Designing a nanobody against a Rhodococcus acyl carrier protein

The target is an acyl carrier protein from Rhodococcus, or possibly one domain of it. The binding site is a largely helical surface with adjoining loops, mixing hydrophobic, polar and charged side chains.

Target sequence: MQTLNAQDVVRVRTVLEKFGKLPVPVESIDEAADLYDSGLTSHASVNVMIALEDEFDVEFPDTMLQKSTFGSINAIAAAIAQLTD

Starting nanobody sequence: QLQLVESGGGLVQAGGSMRLSCAASGTLTILLYGWHRQAPGKQRELVAKIADDLTSYDDSVKGRFTISRDNTKNTVYLQMNSLKVEDTAVYYCAAITDEGWGLDYWGQGTQVTVSS

Computed backbone of the complex, before any changes:
């Protein structure tokens, strides 16, 4: 499992704060916590996906276009780390 | 469940413009529309996608192509300007829906041919 460095995880959290429409501060959400249980909607998750592509200058392939890819901060970080590798 | 029908393709000279349309019909809520293309002998590639007001473009079309949508008509558009011979491809409309959260819905494709 690949991970992002701490600075890049902060960038993920910033995108979630701006686009995730979460009912709690993103800093209070554990990196392993289920984001959908934390209030992430399917609509917001797609917006987060596009914002992450812009932030990291990546394109999520069709195989990553599923809810589980955006299910936690850890999952997002792993997906981006794979794409920036 | 969901149908996507592309229109607007055809033959155009290099430097010209063309607008593609994709009409969506069915009962599913569409979260994201995408335009993809496949040139002869190449893999299918993303061209542009749109969710709400957020857009993303492949670098090869940035500044020349514009994706937009009309939610009242369930239609997405691709305005293609400054067309190049390299833009010749079959263009496909695709969607992510509330149900599957995957690109499981694709149109039949519309041919765009750019001649020099």
């Amino acid at each position: 499992m690949q991970t992002l460095n701490a600075q890049d995880v902060v960038r993920v959290r910033t995108v979630l704060e701006k686009f995730g429409k979460l009912p709690v501060p993103v800093e209070s959400i554990d990196e392993a916590a289920d984001l959908y249980d934390s209030g992430l909607t399917s609509h917001a998750s797609v917006n987060v996906m596009i914002a992450l592509e812009d932030e990291f200058d990546v394109e999520f392939p069709d195989t990553m276009l599923q809810k589980s890819t955006f299910g936690s901060i850890n999952a997002i970080a792993a997906a981006i780390a794979q794409l920036t590798d | 469940q969901l149908q996507l029908v592309e229109s607007g393709g055809g033959l155009v000279q290099a430097g010209g413009s063309m607008r593609l349309s994709c009409a969506a019909s069915g009962t599913l809520t569409i979260l994201l529309y995408g335009w993809h293309r496949q040139a002869p002998g190449k893999q299918r590639e993303l061209v542009a996608k749109i969710a709400d007001d957020l857009t993303s473009y492949d670098d090869s079309v940035k500044g020349r192509f514009t994706i937009s949508r009309d939610n009242t008509k369930n239609t997405v558009y691709l305005q293609m300007n400054s067309l190049k011979v390299e833009d010749t491809a079959v263009y496909y409309c695709a969607a992510i829906t509330d149900e599957g959260w995957g690109l499981d819905y694709w149109g039949q494709g519309t041919q765009v041919t750019v001649s020099s």

Every structure and outcome here comes from computer prediction, and nothing has been measured in a lab. Numbering runs sequentially along each chain, without an antibody scheme. Substitutions are always in the binder, and the residues they touch are the target's. Each mutant is built on the best design so far and compared with it.

What happens with Leu54 to Phe in CDR2 and Asp98 to Tyr in CDR3? The mutant is a far poorer predicted binder, with no reliable placement on the target. Leu54 rests against target Phe19, Asn47 and Ile50, while Asp98 has no steady partner. A ring may fit badly at 54, but the two effects cannot be separated.

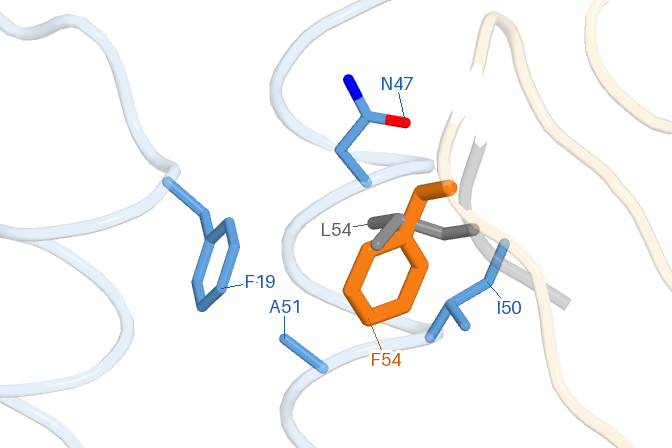
Binder Leu54 to Phe is shown with the old side chain gray, the new one orange, and target Phe19, Asn47, Ile50 and Ala51 blue. In every panel, a dashed line is a polar contact in that particular model; a bond that most other predictions lack is treated as absent in the text.

How does Asp52 to Tyr in CDR2 fare alongside Asp98 to Ser? Predicted binding is about the same, so the starting design stays. Tyr52 still touches target His43 but gives up aspartate's hydrogen bonds to His43 and Asn47. A new bond from binder Asp53 to target Asn47 may compensate. Ser98 makes no lasting contact.

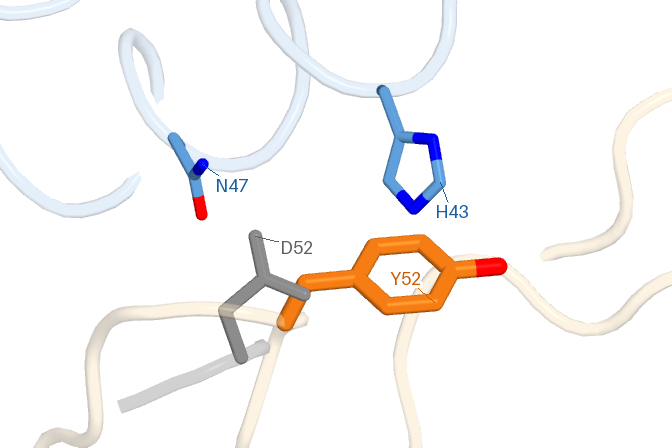
Binder Asp52 to Tyr appears beside target His43 and Asn47.

What does Ala51 to His in CDR2 do alone? It gives a poorer predicted binder whose position is uncertain. Alanine only grazes target Val46, Asn47 and Ile50, and the gap is probably too narrow for a ring.

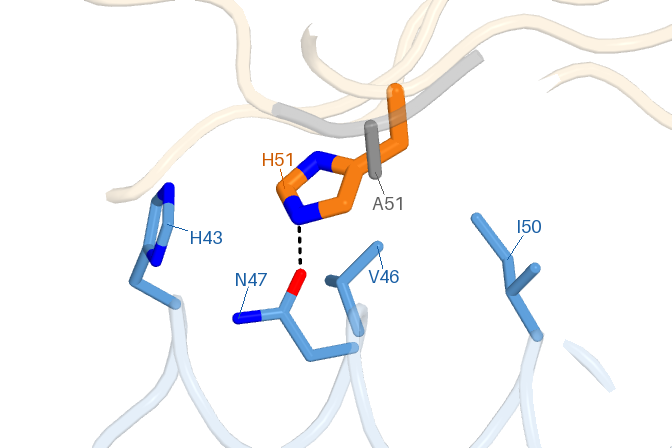
Binder Ala51 to His is shown with target His43, Val46, Asn47 and Ile50.

What follows from Leu31 to Tyr in CDR1 and Trp101 to Met in CDR3? This is a better predicted binder, and both substitutions carry forward. Tyr31 covers target Ser42, His43 and Val46, as leucine does. Met101 keeps tryptophan's packing against target Ser45, Val46, Gln66 and Phe70, but reaches less widely and lacks its hydrogen bond to Ser45. Flexible methionine may fit more comfortably, though either change could account for the gain.

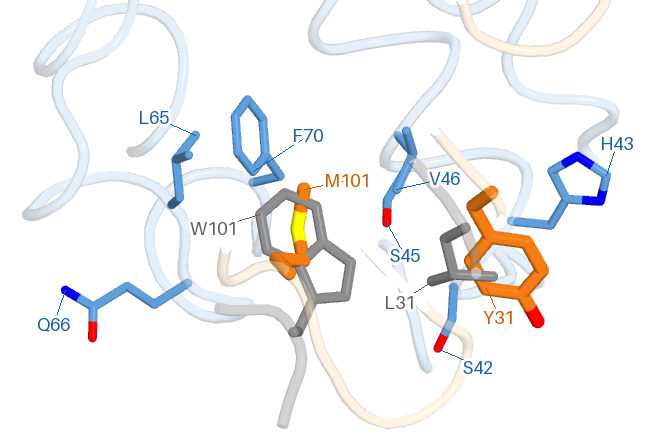
Binder Trp101 to Met and Leu31 to Tyr appear with target Ser42, His43, Ser45, Val46, Gln66 and Phe70.

How about Tyr31 to Leu, Leu54 to Ile and Met101 to Trp? The result is a poorer predicted binder. Leu31 and Trp101 resume much of their original packing, Ile54 additionally reaches target Ala51, and binder Asp52 loses its hydrogen bond to target Asn47. Undoing the previous gain plausibly explains the decline, leaving isoleucine's effect unclear.

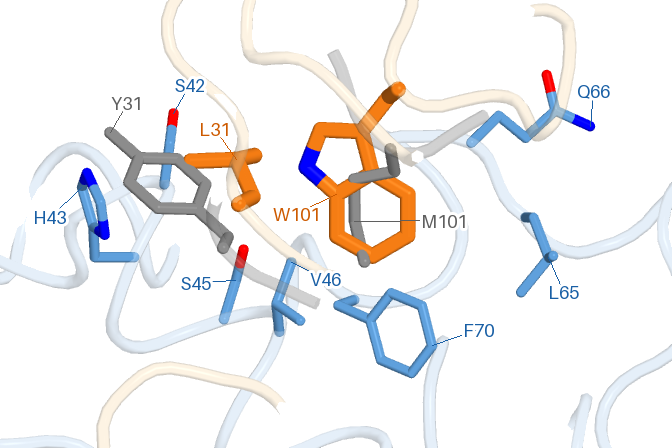
Binder Met101 to Trp and Tyr31 to Leu appear with target Ser42, His43, Val46, Leu65, Gln66 and Phe70.

What comes of Tyr31 to Ser, Leu32 to Tyr and Asp52 to Leu? Together they make a poorer predicted binder. Small Ser31 retains only target His43, and neighboring Tyr32 trades target Ile50 for Met49. Leu52 cannot form side-chain hydrogen bonds, although its backbone bonds to target Asn47. Thinner packing and lost polar pairing may both contribute.

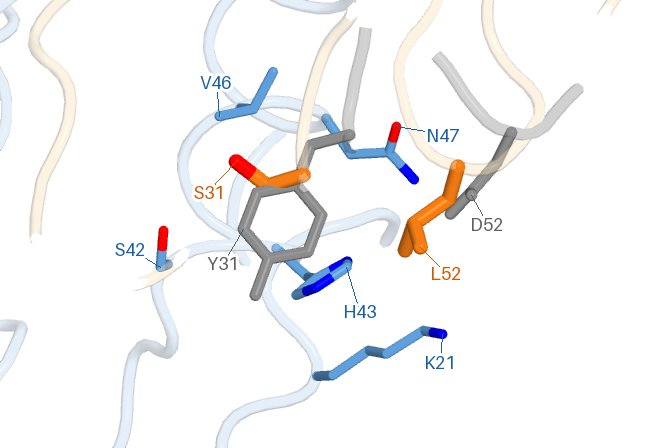
Binder Tyr31 to Ser and Asp52 to Leu are shown near target Ser42, His43, Val46 and Asn47.

Where do Tyr31 to Arg, Asp52 to Glu and Ile96 to Val lead? They yield a far poorer predicted binder with no dependable complex. Arginine puts a charge where tyrosine covers hydrophobic target Val46, and glutamate may overshoot aspartate's partners. Ile96, in CDR3, only brushes target Val46 and Met49, but no single cause is isolated.

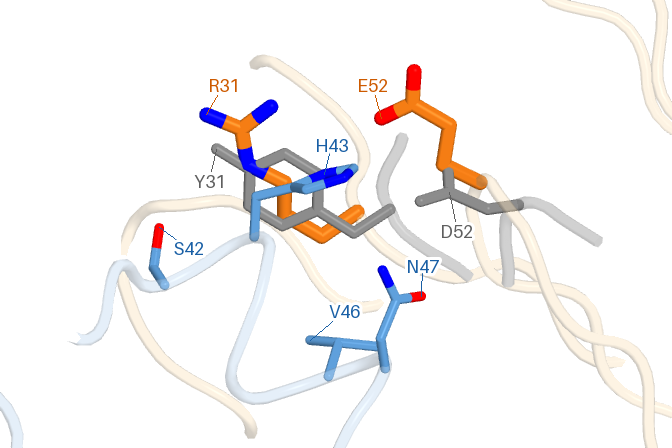
Binder Tyr31 to Arg and Asp52 to Glu appear beside target Ser42, His43, Val46 and Asn47.

What is the effect of Tyr31 to Lys, Ala51 to His and Met101 to Leu? This mutant is a much poorer predicted binder and cannot be placed reliably. His51 is already unfavorable alone. Losing the ring at 31 and putting a branched chain against target Val46 and Phe70 may add to the cost.

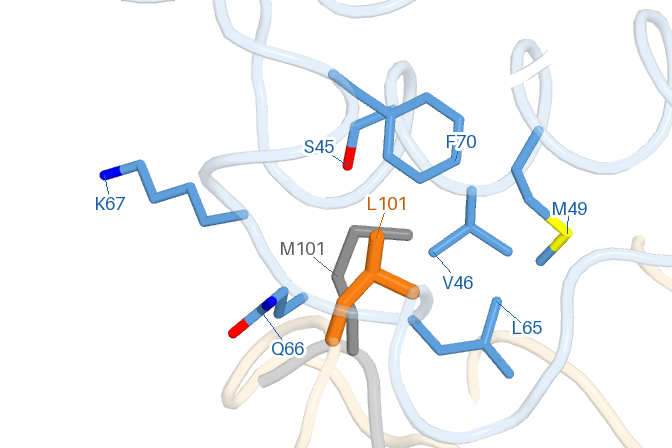
Binder Met101 to Leu is shown among target Ser45, Val46, Met49, Leu65, Gln66 and Phe70.

How does Met101 to His fare by itself? It is a poorer predicted binder. Histidine touches target Gln66 and Lys67 but leaves Ser45, Val46 and Phe70, suggesting that a polar ring suits this partly hydrophobic patch less well.

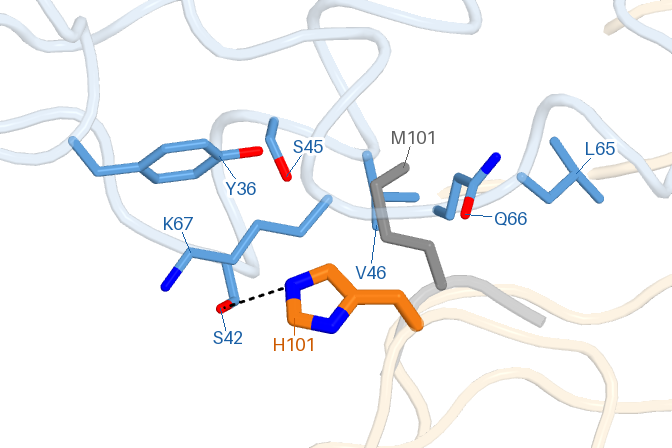
Binder Met101 to His appears with target Ser45, Val46, Leu65, Gln66 and Lys67.

What about Gly102 to Phe and Leu103 to Tyr in CDR3? The pair produces a poorer predicted binder. Both rings lie against target Leu65, which leucine already covers and glycine scarcely reaches. The contacts do not explain the decline, though the loop may need glycine's flexibility.

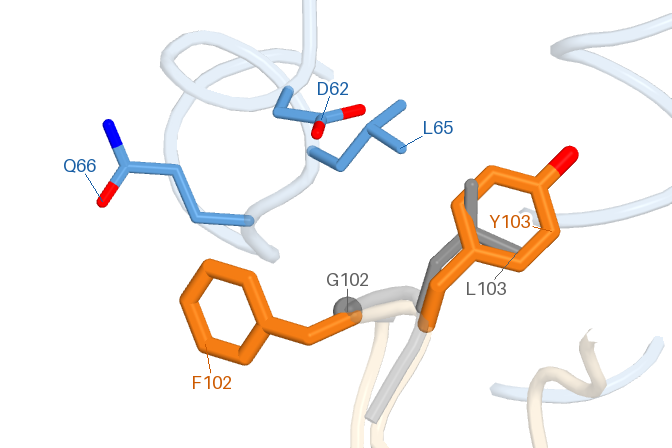
Binder Leu103 to Tyr and Gly102 to Phe are shown by target Asp62, Leu65 and Gln66.

What results from Leu28 to Gly, Ser56 to Arg and Met101 to Ile? The mutant is a better predicted binder and becomes the best design so far. In CDR2, Ser56 hardly reaches target Ile50 and Glu53. Long, positive Arg56 packs against both, forms salt bridges with target Asp54 and Asp57, and hydrogen bonds to the backbone of Val58. That is the likeliest source of the gain, though it is not isolated. Position 28 in CDR1 has no steady contact either way, and Ile101 exchanges target Val46 for Leu65.

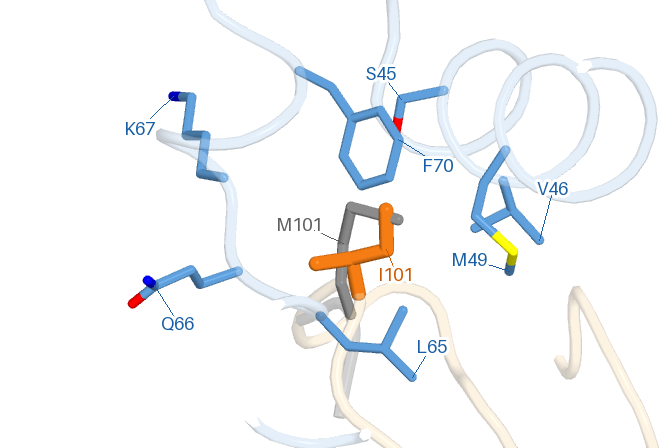
Binder Met101 to Ile appears among target Ser45, Val46, Leu65, Gln66 and Phe70.

What does Asp52 to Pro do? A far poorer predicted binder results, with no trustworthy placement. Proline cannot supply the hydrogen bonds to target His43 and Asn47. Since the earlier Tyr52 mutant tolerates their loss, proline's constraint on the backbone probably matters too.

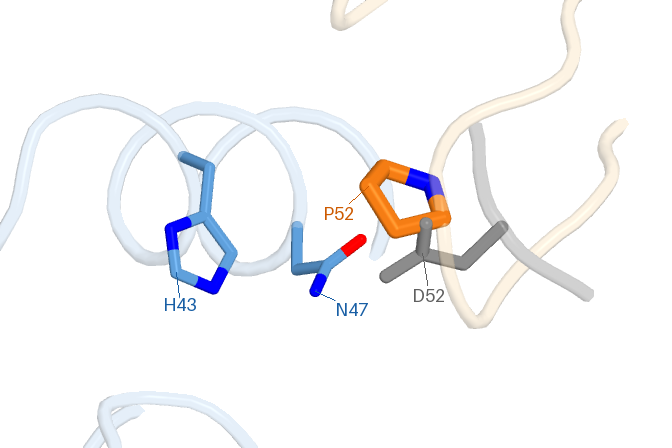
Binder Asp52 to Pro is shown beside target His43 and Asn47.

How does Ile101 to Met turn out? It makes a better predicted binder and is kept. Methionine regains target Val46 in place of Leu65, and binder Tyr31 gains a hydrogen bond to target Ser42. An unbranched chain seems to fit better here, which suggests that the previous gain comes despite Ile101.

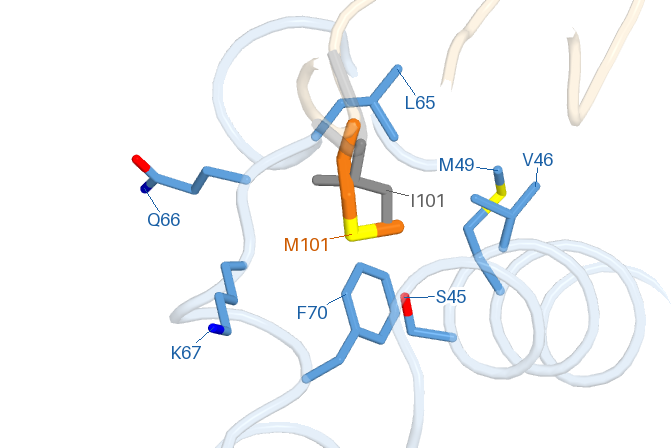
Binder Ile101 to Met appears among target Ser45, Val46, Leu65, Gln66 and Phe70.

What happens with Leu32 to Phe, Arg56 to Tyr and Leu103 to Phe? The mutant is a far poorer predicted binder, lacking a credible complex. Neutral tyrosine cannot replace arginine's salt bridges to target Asp54 and Asp57. The phenylalanines might also crowd target Val46 and Leu65.

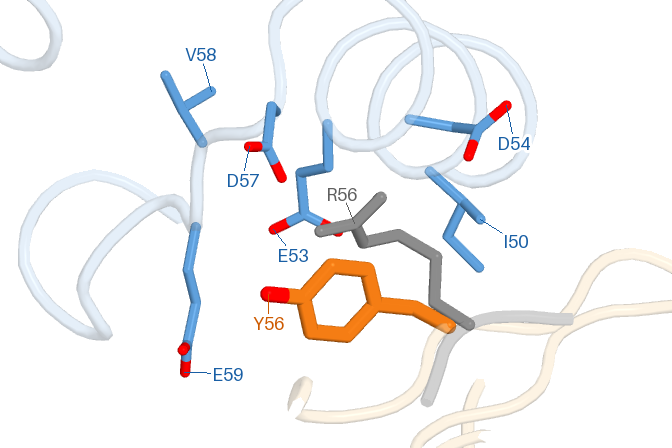
Binder Arg56 to Tyr is shown with target Ile50, Glu53, Asp54 and Asp57.

And if Arg56 to Tyr accompanies Asp52 to Asn and Gly102 to Val? Again the design is a far poorer predicted binder with an uncertain position. The shared loss of arginine's charge is a natural suspect, but neutralizing residue 52 beside target His43 or stiffening CDR3 could contribute.

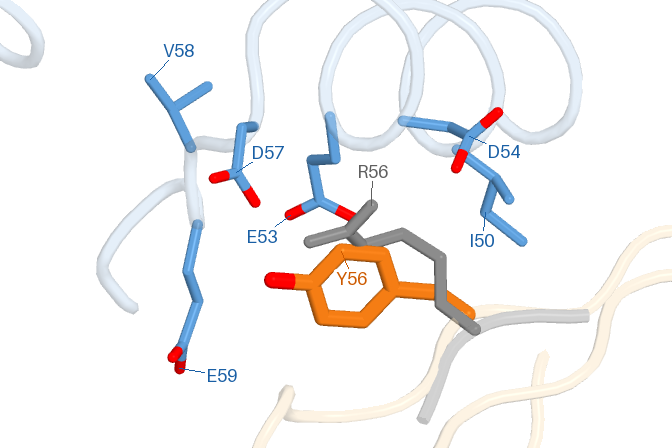
Binder Arg56 to Tyr appears near target Ile50, Glu53, Asp54, Asp57, Val58 and Glu59.

What do Asp52 to Asn, Arg56 to Asn and Ile96 to Glu produce? They give a much poorer predicted binder that finds no reliable fit. Asn56 is short and uncharged, so it cannot bridge the target's acidic patch. Glu96 may also force a charge against hydrophobic target Val46 and Met49, and Asn52's share is unknown.

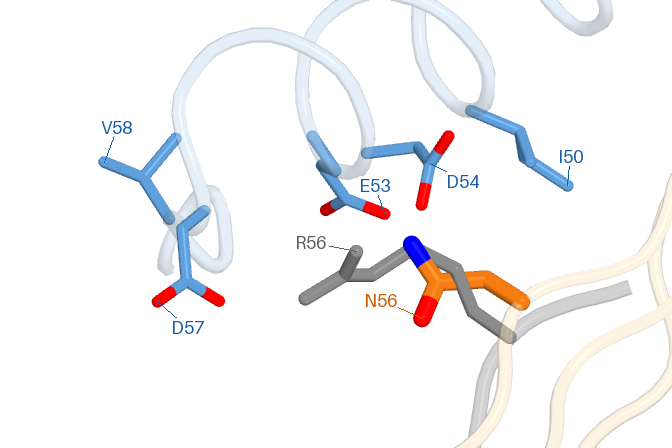
Binder Arg56 to Asn is shown with target Ile50, Glu53, Asp54, Asp57 and Val58.

What is the effect of Lys49 to Ser in CDR2? It leaves a poorer predicted binder. Lysine lies along target Ile50 and forms a salt bridge with Glu53, whereas serine merely skims Ile50. Binder Arg56 also loses its bridge to target Asp54, supporting a role for long, positive side chains here.

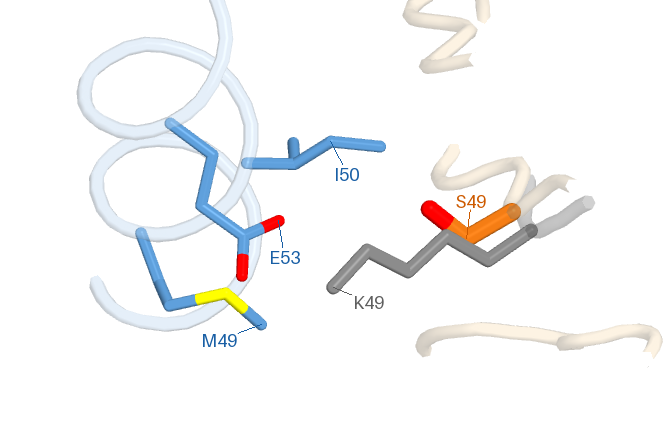
Binder Lys49 to Ser appears beside target Met49, Ile50 and Glu53.

How does Ala51 to Val fare? This is a far poorer predicted binder. Valine presses against target Val46, Asn47 and Ile50, which alanine only grazes, while binder Tyr31 loses its hydrogen bond to target Ser42. As with histidine, extra bulk may disturb the surrounding fit, so more contact need not help.

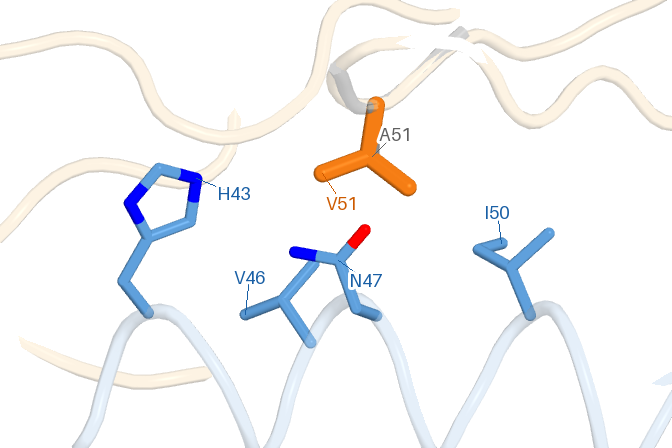
Binder Ala51 to Val is shown with target His43, Val46, Asn47 and Ile50.

What follows from Lys49 to Gln, Arg56 to Lys and Gly102 to Ser? The combination is a poorer predicted binder. Gln49 loses the salt bridge to target Glu53. Lys56 keeps arginine's packing but not its bridges to target Asp54 and Asp57, hinting that charge alone is insufficient. Ser102, like glycine, hardly meets target Leu65.

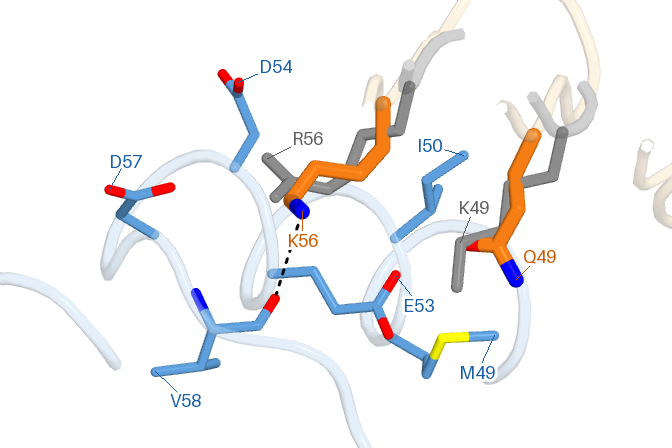
Binder Arg56 to Lys and Lys49 to Gln appear with target Ile50, Glu53, Asp54 and Asp57.

The best design overall carries Leu28 to Gly, Leu31 to Tyr, Ser56 to Arg and Trp101 to Met. It is a far better predicted binder than the starting nanobody, with a confidently modelled interface.

Final sequence: QLQLVESGGGLVQAGGSMRLSCAASGTGTIYLYGWHRQAPGKQRELVAKIADDLTRYDDSVKGRFTISRDNTKNTVYLQMNSLKVEDTAVYYCAAITDEGMGLDYWGQGTQVTVSS

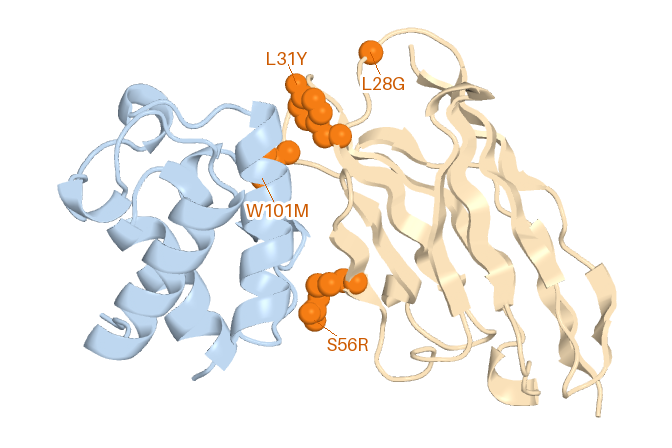
The whole final complex shows the target in pale blue and the binder in pale orange, with side chains that differ from the start as orange spheres.

Against this target, the predictions favor long, positive side chains facing the acidic patch, with binder Lys49 paired to target Glu53 and binder Arg56 to target Asp54 and Asp57. They favor flexible, hydrophobic methionine at binder position 101, over isoleucine or histidine, against target Val46 and Phe70. Around target Ser42, His43 and Asn47, the preferred binder offers aromatic Tyr31 and hydrogen-bonding Asp52, although position 52 shows some latitude. Binder Leu32 and Leu54 add hydrophobic packing against target Val46, Phe19 and Ile50.

The predictions argue against enlarging binder Ala51, putting proline at 52 or removing the positive charges at 49 and 56. Less certainly, because those substitutions come in groups, they also disfavor small or charged residues at binder position 31 and aromatic rings at 32, 54, 102 and 103.